# Mutating a nanobody against an arylsulfatase

The target is an arylsulfatase from the Terrabacteria group, possibly a single domain of it: MSTIGFLHTAEVHVATFRALVASLAPGWTDRHVVDPSLLADARAGVPVAQRVRARLGELAGVDVVVCTCSTIGPDAERAGALRGDRPMARAAVSVGGRIAVAYAVESTLEPTTGLLRDEDPSADLVLVPCLEAWECFEAGDLERYHSAIAERLREVDAEVIVLAQPSMAPAAELLPGRLVLSSPRAAVLAATKSG

The starting nanobody, numbered sequentially along its chain, is: QVQLQESGGGLVQAGGSLRLSCTASGRTFIIIYMGWFRQAPGKDREFVAAISGNGKYTDNAGSVKGRFTISRDNAKNTVYLQMNSLKPEDTAVYYCAATTTAAFLLEGEVNYWGQGTQVTVSS

Structure prediction before any mutation:
């Protein structure tokens, strides 16, 4: 029996990743640690590395640990967890064209672009801030959150769109005909495959 | 919408070499990964090798590592599988595969399959 552990910064991700594990990795069990204060403090410029390590320690003993938050991803990876957004970043650069990077939280920008450049230093990035959408997410208005994101991306000139935050993933359904990549599905597949 | 055309299969003696080709065609689709699976009689289809659309990332199954090399020609939208030091155990139908939606080439994430090409390695 294999177990996957997740570190999230939003409660909404528990149900999302539980469903993905059930669908993509039957026979695995899932454990979740949620700490919204990690994102809040990172956005405020407060170092969170030691607290990220501590929360990951609550998942000790599982077979694999994934951090699903883009902002704290670098801290989580340094502490030995998988970054949930790395498989998405690799897929994006694997296309070989212009990448539109959509983000709703400013603190996500540097970790996401650094990740893409880590995968391909020559990546051709266009940045698409969707900062006004974040208020909708915080208010629990997910339909407006996703529609605001999709509106910003509808006309973007890029071969691939990267939705930098896992909360943004459902916006892909509002962009038919576009190649839109997000982290949740790819993260579960990457973490549960053996190679 | 995407069509995969394989070529290069055939009969070869053990220790020999073959090069398979797979060309992707169709209306404008962005391919994230292309590669090869194979299926021997009575066995499950298994992963062989994959290469990313930009050619930068490759992966090989352990059973063929060191003997098979995957590559691509960016200008021709063609992926090659160079198979060296062939063994009777490599006898199988080889299928080209591509994904346009997934971060890596897993059988359940393949969007397009080729028709398959037979490789037979005689002892």
């Amino acid at each position: 029996m294999s177990t996957i552990g997740f570190l999230h910064t939003a409660e909404v991700h528990v149900a999302t990743f539980r469903a993905l594990v059930a669908s993509l990795a039957p026979g695995w069990t899932d454990r979740h640690v949620v700490d919204p204060s990690l994102l809040a403090d990172a956005r405020a410029g407060v170092p969170v590395a030691q607290r990220v390590r501590a929360r990951l320690g609550e998942l000790a003993g599982v077979d694999v640990v994934v951090c699903t938050c883009s902002t704290i991803g670098p801290d989580a990876e340094r502490a030995g967890a998988l970054r949930g957004d790395r498989p998405m970043a690799r897929a994006a650069v694997s296309v070989g064209g212009r990448i539109a990077v959509a983000y709703a939280v400013e603190s996500t920008l540097e970790p996401t672009t650094g990740l893409l450049r880590d995968e391909d230093p020559s990546a051709d990035l266009v940045l698409v801030p969707c900062l006004e959408a974040w208020e909708c997410f915080e208010a629990g208005d997910l339909e407006r959150y996703h529609s605001a994101i999709a509106e910003r991306l509808r006309e973007v000139d890029a071969e691939v769109i990267v939705l930098a935050q896992p909360s943004m993933a459902p916006a892909a359904e509002l962009l038919p005909g576009r190649l839109v990549l997000s982290s949740p599905r790819a993260a579960v597949l990457a973490a549960t495959k053996s190679g | 919408q995407v069509q995969l055309q394989e070529s290069g299969g055939g009969l070869v003696q053990a220790g020999g070499s073959l090069r398979l080709s797979c060309t992707a065609s169709g209306r404008t689709f962005i391919i994230i990964y292309m590669g090869w699976f194979r299926q021997a009689p009575g066995k499950d289809r298994e992963f062989v090798a994959a290469i990313s659309g930009n050619g930068k990332y490759t992966d090989n199954a352990g059973s063929v590592k060191g003997r098979f090399t995957i590559s691509r020609d960016n200008a021709k939208n063609t992926v090659y599988l160079q198979m060296n030091s062939l063994k009777p155990e490599d006898t199988a139908v080889y299928y080209c595969a591509a994904t346009t939606t997934a971060a890596f080439l897993l059988e359940g994430e393949v969007n397009y399959w080729g028709q398959g090409t037979q490789v037979t390695v005689s002892s």

All structures and effects described here are computed, and none has been confirmed by experiment.

## F104Y

With F104Y, the binder is predicted to hold the target less firmly. In the parent, Phe104 of CDR3 lies against the target's helical Leu189 and Ala190, whereas the mutant cannot be placed reliably. The only addition is a hydroxyl, which may be poorly accommodated on this nonpolar patch.

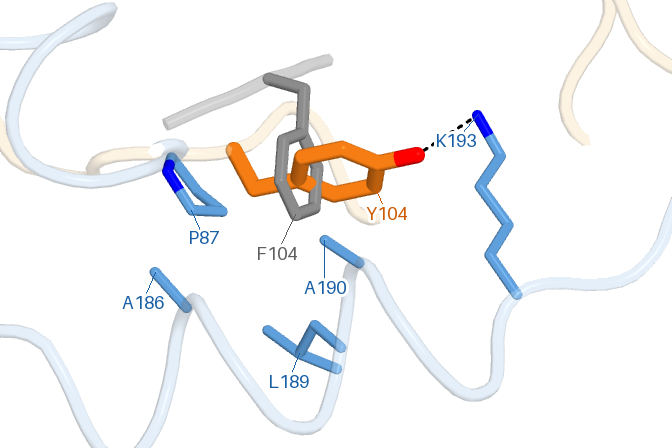
F104Y near target Leu189 and Ala190, with the old side chain gray, the new one orange and target residues blue. These views use one predicted model apiece and draw its polar contacts as dashes; the discussion ignores those that don't recur across predictions.

## A103F

The A103F mutant is expected to be a much weaker binder than the parent. Ala103, also in CDR3, rests on the target's Pro87, and with phenylalanine there no convincing complex emerges. The ring probably needs more room than the site offers.

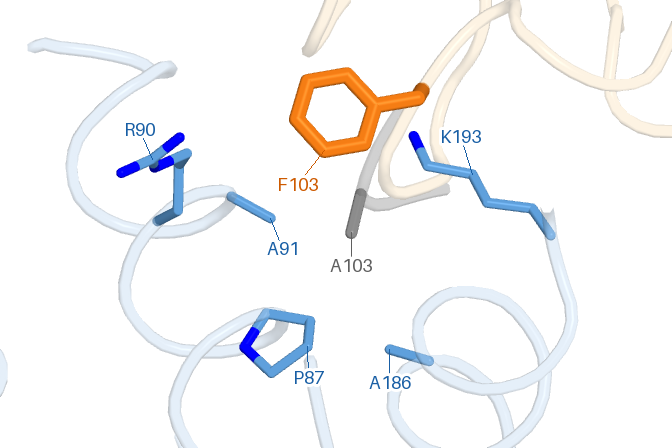
A103F overlaid on the parent's pose, beside target Pro87, Arg90 and Ala91.

## N54D

Predicted binding moves downward after N54D. Asn54 in CDR2 hydrogen-bonds to the backbone of target Val93 and sits against Ser94, with which it also shares a main-chain hydrogen bond. The mutant's position is uncertain. Aspartate keeps the shape but swaps a hydrogen-bond donor for a negative charge, likely a poor match for backbone carbonyls.

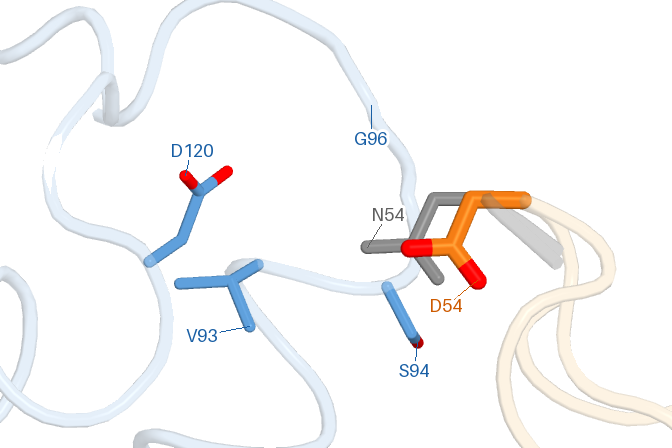
N54D with target Val93, Ser94, Gly96 and Asp120.

## Y57F

Adding Y57F should make binding tighter. Tyr57 in CDR2 lies on target Arg90 and Val93 and hydrogen-bonds to both the side chain and backbone of Glu119. Phenylalanine keeps the packing and gives up those bonds. Elsewhere, the binder's Lys56 gains a hydrogen bond to target Ser122, and its Ala103 leaves Pro87.

I infer that the ring is what matters, and that the hydroxyl's bonds may not repay the cost of taking it out of water. This mutant becomes the parent.

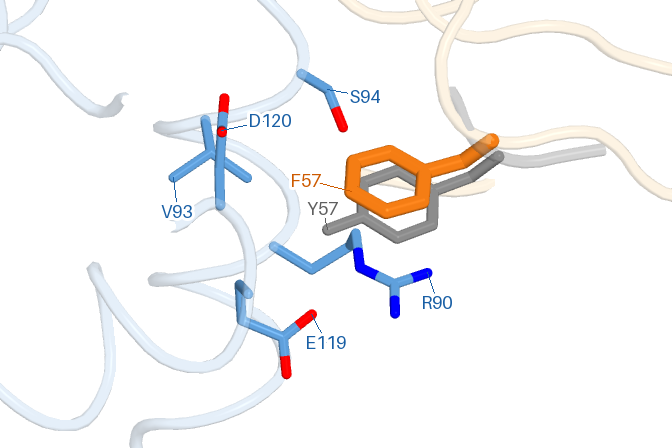
Y57F with target Arg90, Val93 and Glu119.

## I30V and I32Y

Carrying I30V and I32Y, the binder is modelled as engaging the target far less strongly than the parent. Both positions are in CDR1: Ile30 contacts target Val95, Glu159 and Leu179, while Ile32 contacts Ala91 and Leu179. The double mutant has no dependable binding geometry. Valine could leave a gap and tyrosine could crowd the surface, but their effects cannot be separated.

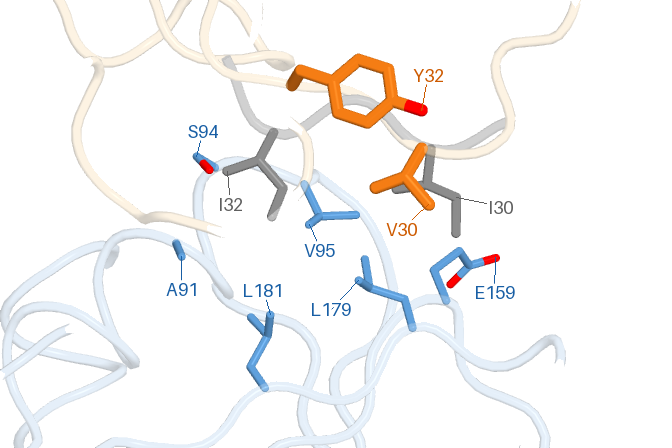
I30V and I32Y with target Ala91, Val95, Glu159 and Leu179.

## F57K

If tested, F57K should come out behind the parent. Lysine abandons the ring's contacts with target Arg90 and Val93 and only grazes Glu119. The binder's Ile30 also loses Val95 and Leu179, and Lys56 loses its bond to Ser122. Its Ile32 and Tyr33 pick up Leu181 and Ala91, respectively, but that apparently does not make up for removing a flat, nonpolar surface.

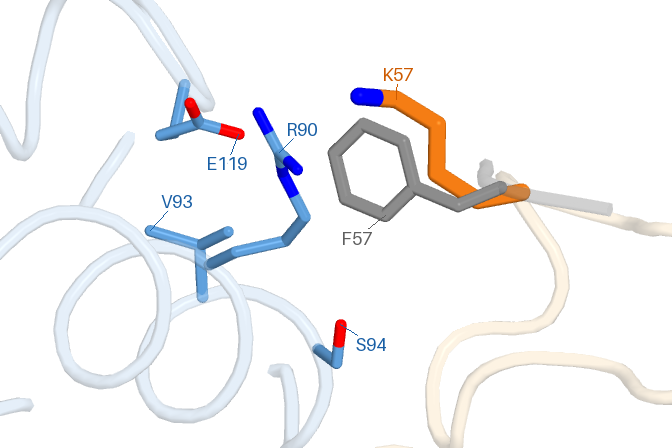
F57K with target Arg90, Val93 and Glu119.

## I30M and A102L

With I30M and A102L together, the binder is predicted to grip the target more firmly. Ala102 in CDR3 has no consistent partner, whereas leucine reaches target Ala186 and Leu189. Met30 merely brushes Leu179, giving up isoleucine's packing there and on Val95 and Glu159. The binder's Arg27 gains a hydrogen bond to the backbone of target Gly177, and Ile32 shifts from Leu179 to Leu181.

The new hydrophobic contact at 102 is a plausible explanation, though neither mutation is tried alone. Both are carried forward.

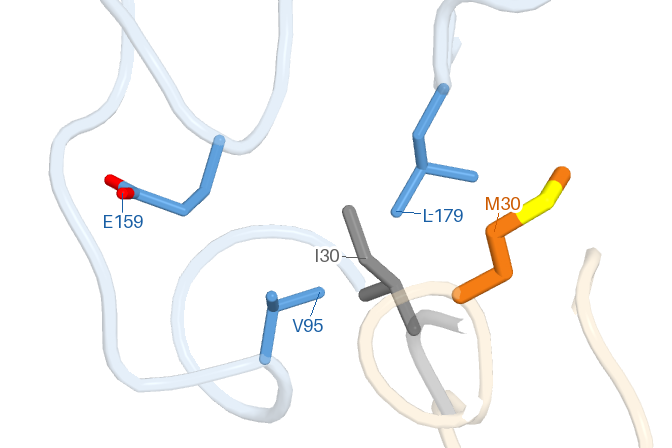
I30M with target Val95, Glu159 and Leu179.

## T101L

The T101L mutant is computed to be a far weaker binder than the parent. Thr101 in CDR3 only skims target Leu181, and leucine makes similarly faint contact with Leu181 and Ala91. These contacts do not explain so large a loss. Threonine may help to shape the loop.

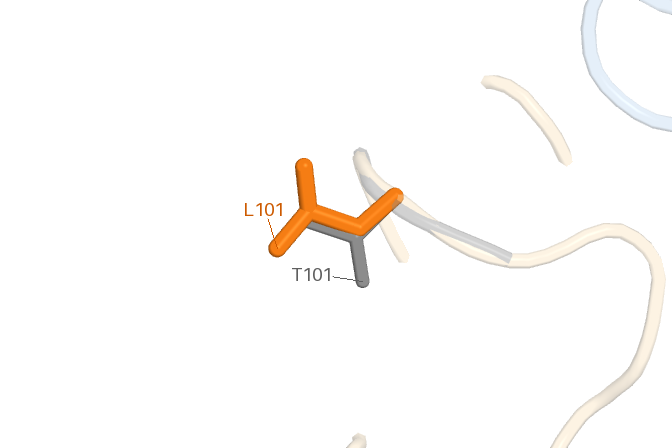
T101L, with no target residue close enough to be drawn.

## A103D

Modelled binding falls after A103D. In the present parent, Ala103 sits against target Arg90 and Ala91. Aspartate keeps both and adds Pro87, but forms no salt bridge with the arginine. Nearby, the binder's Phe104 gains target Lys193 while its Leu106 loses Leu189. A larger, charged group in this snug spot probably costs more than the extra contact returns.

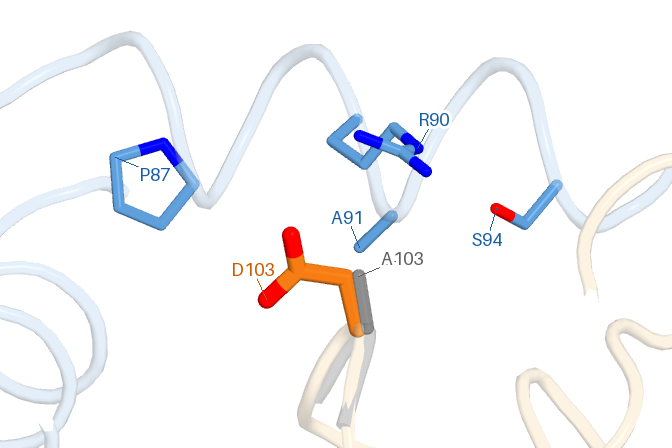
A103D with target Pro87, Arg90, Ala91 and Ser94.

## S52K

Introducing S52K should make binding much weaker. Ser52 in CDR2 nestles against target Ser94, right beside the main-chain hydrogen bonds made by the binder's Gly53 and Asn54. The lysine mutant finds no well-defined orientation, perhaps because a long side chain prevents the backbones from meeting.

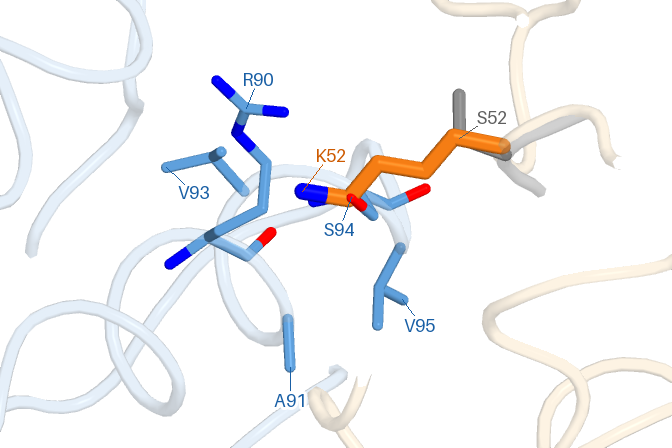
S52K overlaid on the parent's pose, near target Val93, Ser94 and Val95.

## A103K

The A103K mutant is expected to engage the target far less strongly than the parent. Alanine's fit against target Arg90 and Ala91 gives way to an unresolved arrangement. With an aromatic, an acid and a base all disfavored here, size looks like the common problem, and lysine may also be repelled by Arg90.

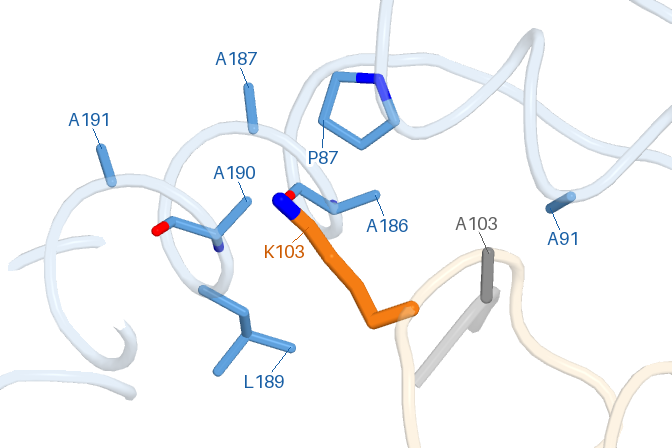
A103K overlaid on the parent's pose, near target Pro87, Ala91 and Ala186.

## F57Y

In an assay, the reversion F57Y should trail the parent. Tyrosine stays on target Arg90 and regains the hydrogen bond to the Glu119 backbone, but it loses Val93, and the binder's Lys56 lets go of Ser122. The preference for phenylalanine thus holds in a second background, suggesting that the hydroxyl brings no net benefit.

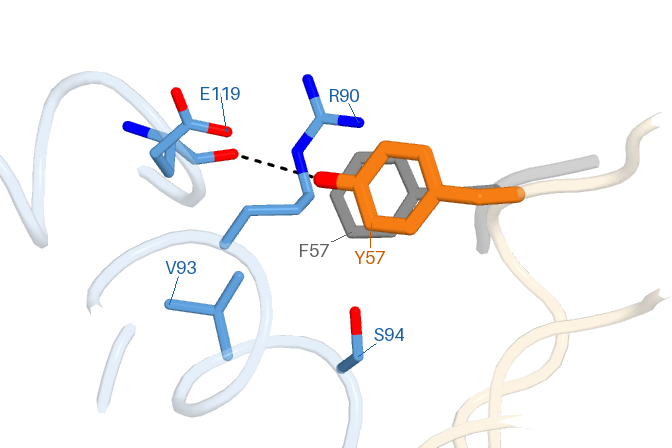
F57Y with target Arg90, Val93 and Glu119.

## I32D

With I32D, the binder's predicted hold on the target is much looser. Ile32 lies against target Ala91 and Leu181, and the aspartate mutant yields no trustworthy complex. Neither neighbor can satisfy a carboxylate, so losing a well-fitted aliphatic side chain is the likely cause.

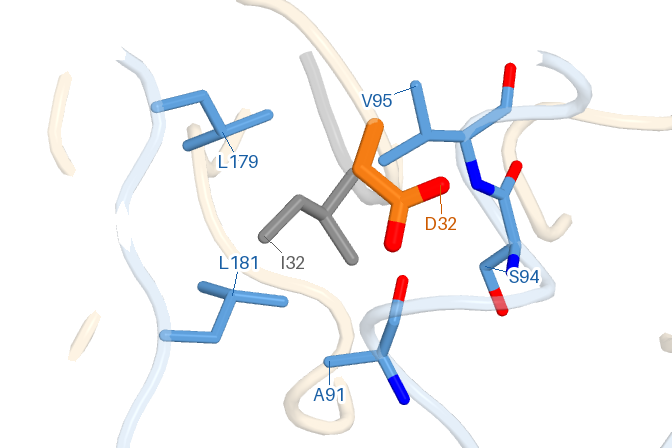
I32D overlaid on the parent's pose, near target Ala91, Leu179 and Leu181.

## F57Q

F57Q gives a much weaker predicted binder than the parent. The parent's ring covers target Arg90 and Val93, while the glutamine mutant cannot be positioned with any assurance. As with lysine, a flexible polar chain seems unable to stand in for an aromatic face.

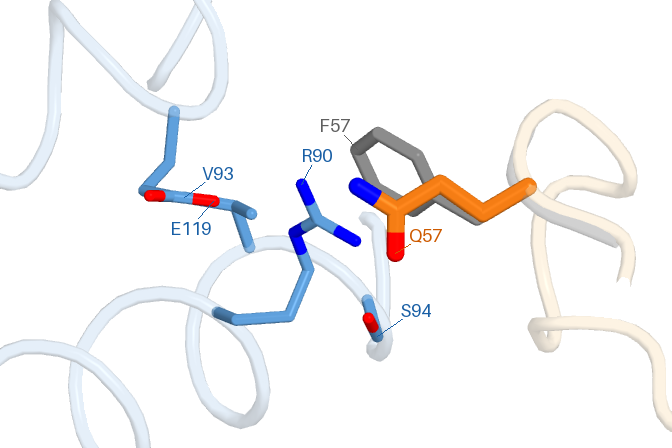
F57Q overlaid on the parent's pose, with target Arg90, Val93 and Glu119.

## F29N

Computed binding rises after F29N. Phe29 in CDR1 makes only glancing contact with target Val95 and Leu179, and asparagine retains just a light touch on Val95. The contacts do not account for the gain, although a polar residue may suit this peripheral position better. The mutation is kept.

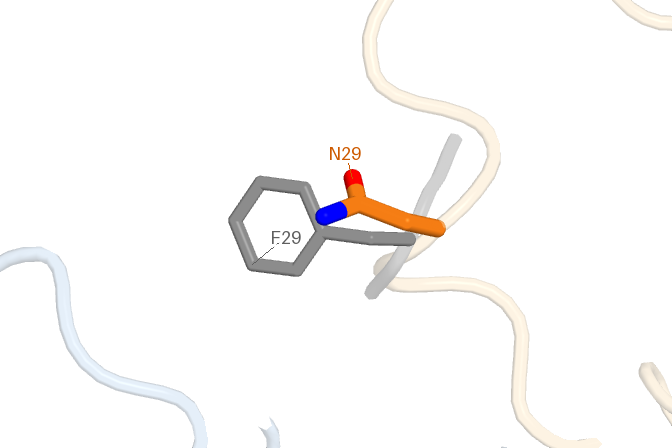
F29N, with no target residue near enough to be shown.

## The resulting design

The best design overall combines F29N, I30M, Y57F and A102L. It has a confidently modelled interface and is predicted to bind far better than the starting nanobody.

Its sequence is: QVQLQESGGGLVQAGGSLRLSCTASGRTNMIIYMGWFRQAPGKDREFVAAISGNGKFTDNAGSVKGRFTISRDNAKNTVYLQMNSLKPEDTAVYYCAATTTLAFLLEGEVNYWGQGTQVTVSS

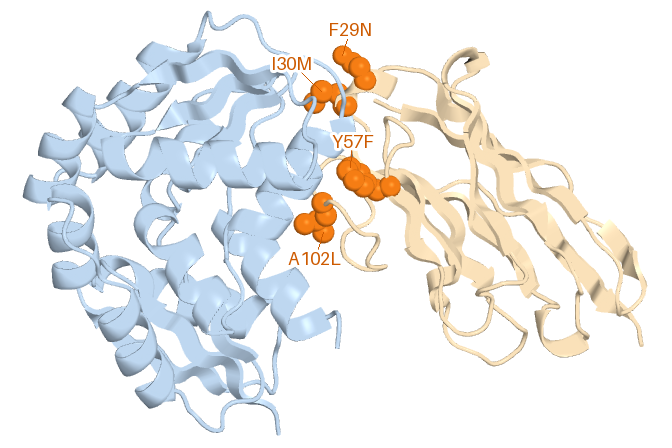
The final complex, with the target pale blue, the binder pale orange and the side chains that differ from the start as orange spheres.

## What this target wants

The predictions favor a binder that fits closely against two helical stretches of the target, Arg90 to Ser94 and Arg185 to Lys193.

On the first, CDR2 does best with a small serine at 52 and a neutral asparagine at 54, where Gly53 and Asn54 hydrogen-bond to the target's backbone. Position 57 prefers phenylalanine over Arg90 and Val93, and position 103 in CDR3 prefers alanine against Arg90 and Ala91. From CDR1, the aliphatic Ile32 spans target Ala91 and Leu181.

On the second, the favored design gathers the nonpolar Leu102, Phe104 and Leu106 around target Leu189. The binder's Lys56 and Glu109 form salt bridges with target Asp120 and Arg185, though neither is varied here. Asn29 is preferred to phenylalanine at the edge, and Met30 is supported only in combination with Leu102.

The predictions argue against long or bulky side chains at binder positions 52 and 103, aspartate at 32, 54 or 103, leucine at 101, flexible polar residues at 57, and a hydroxyl on the ring at 57 or 104.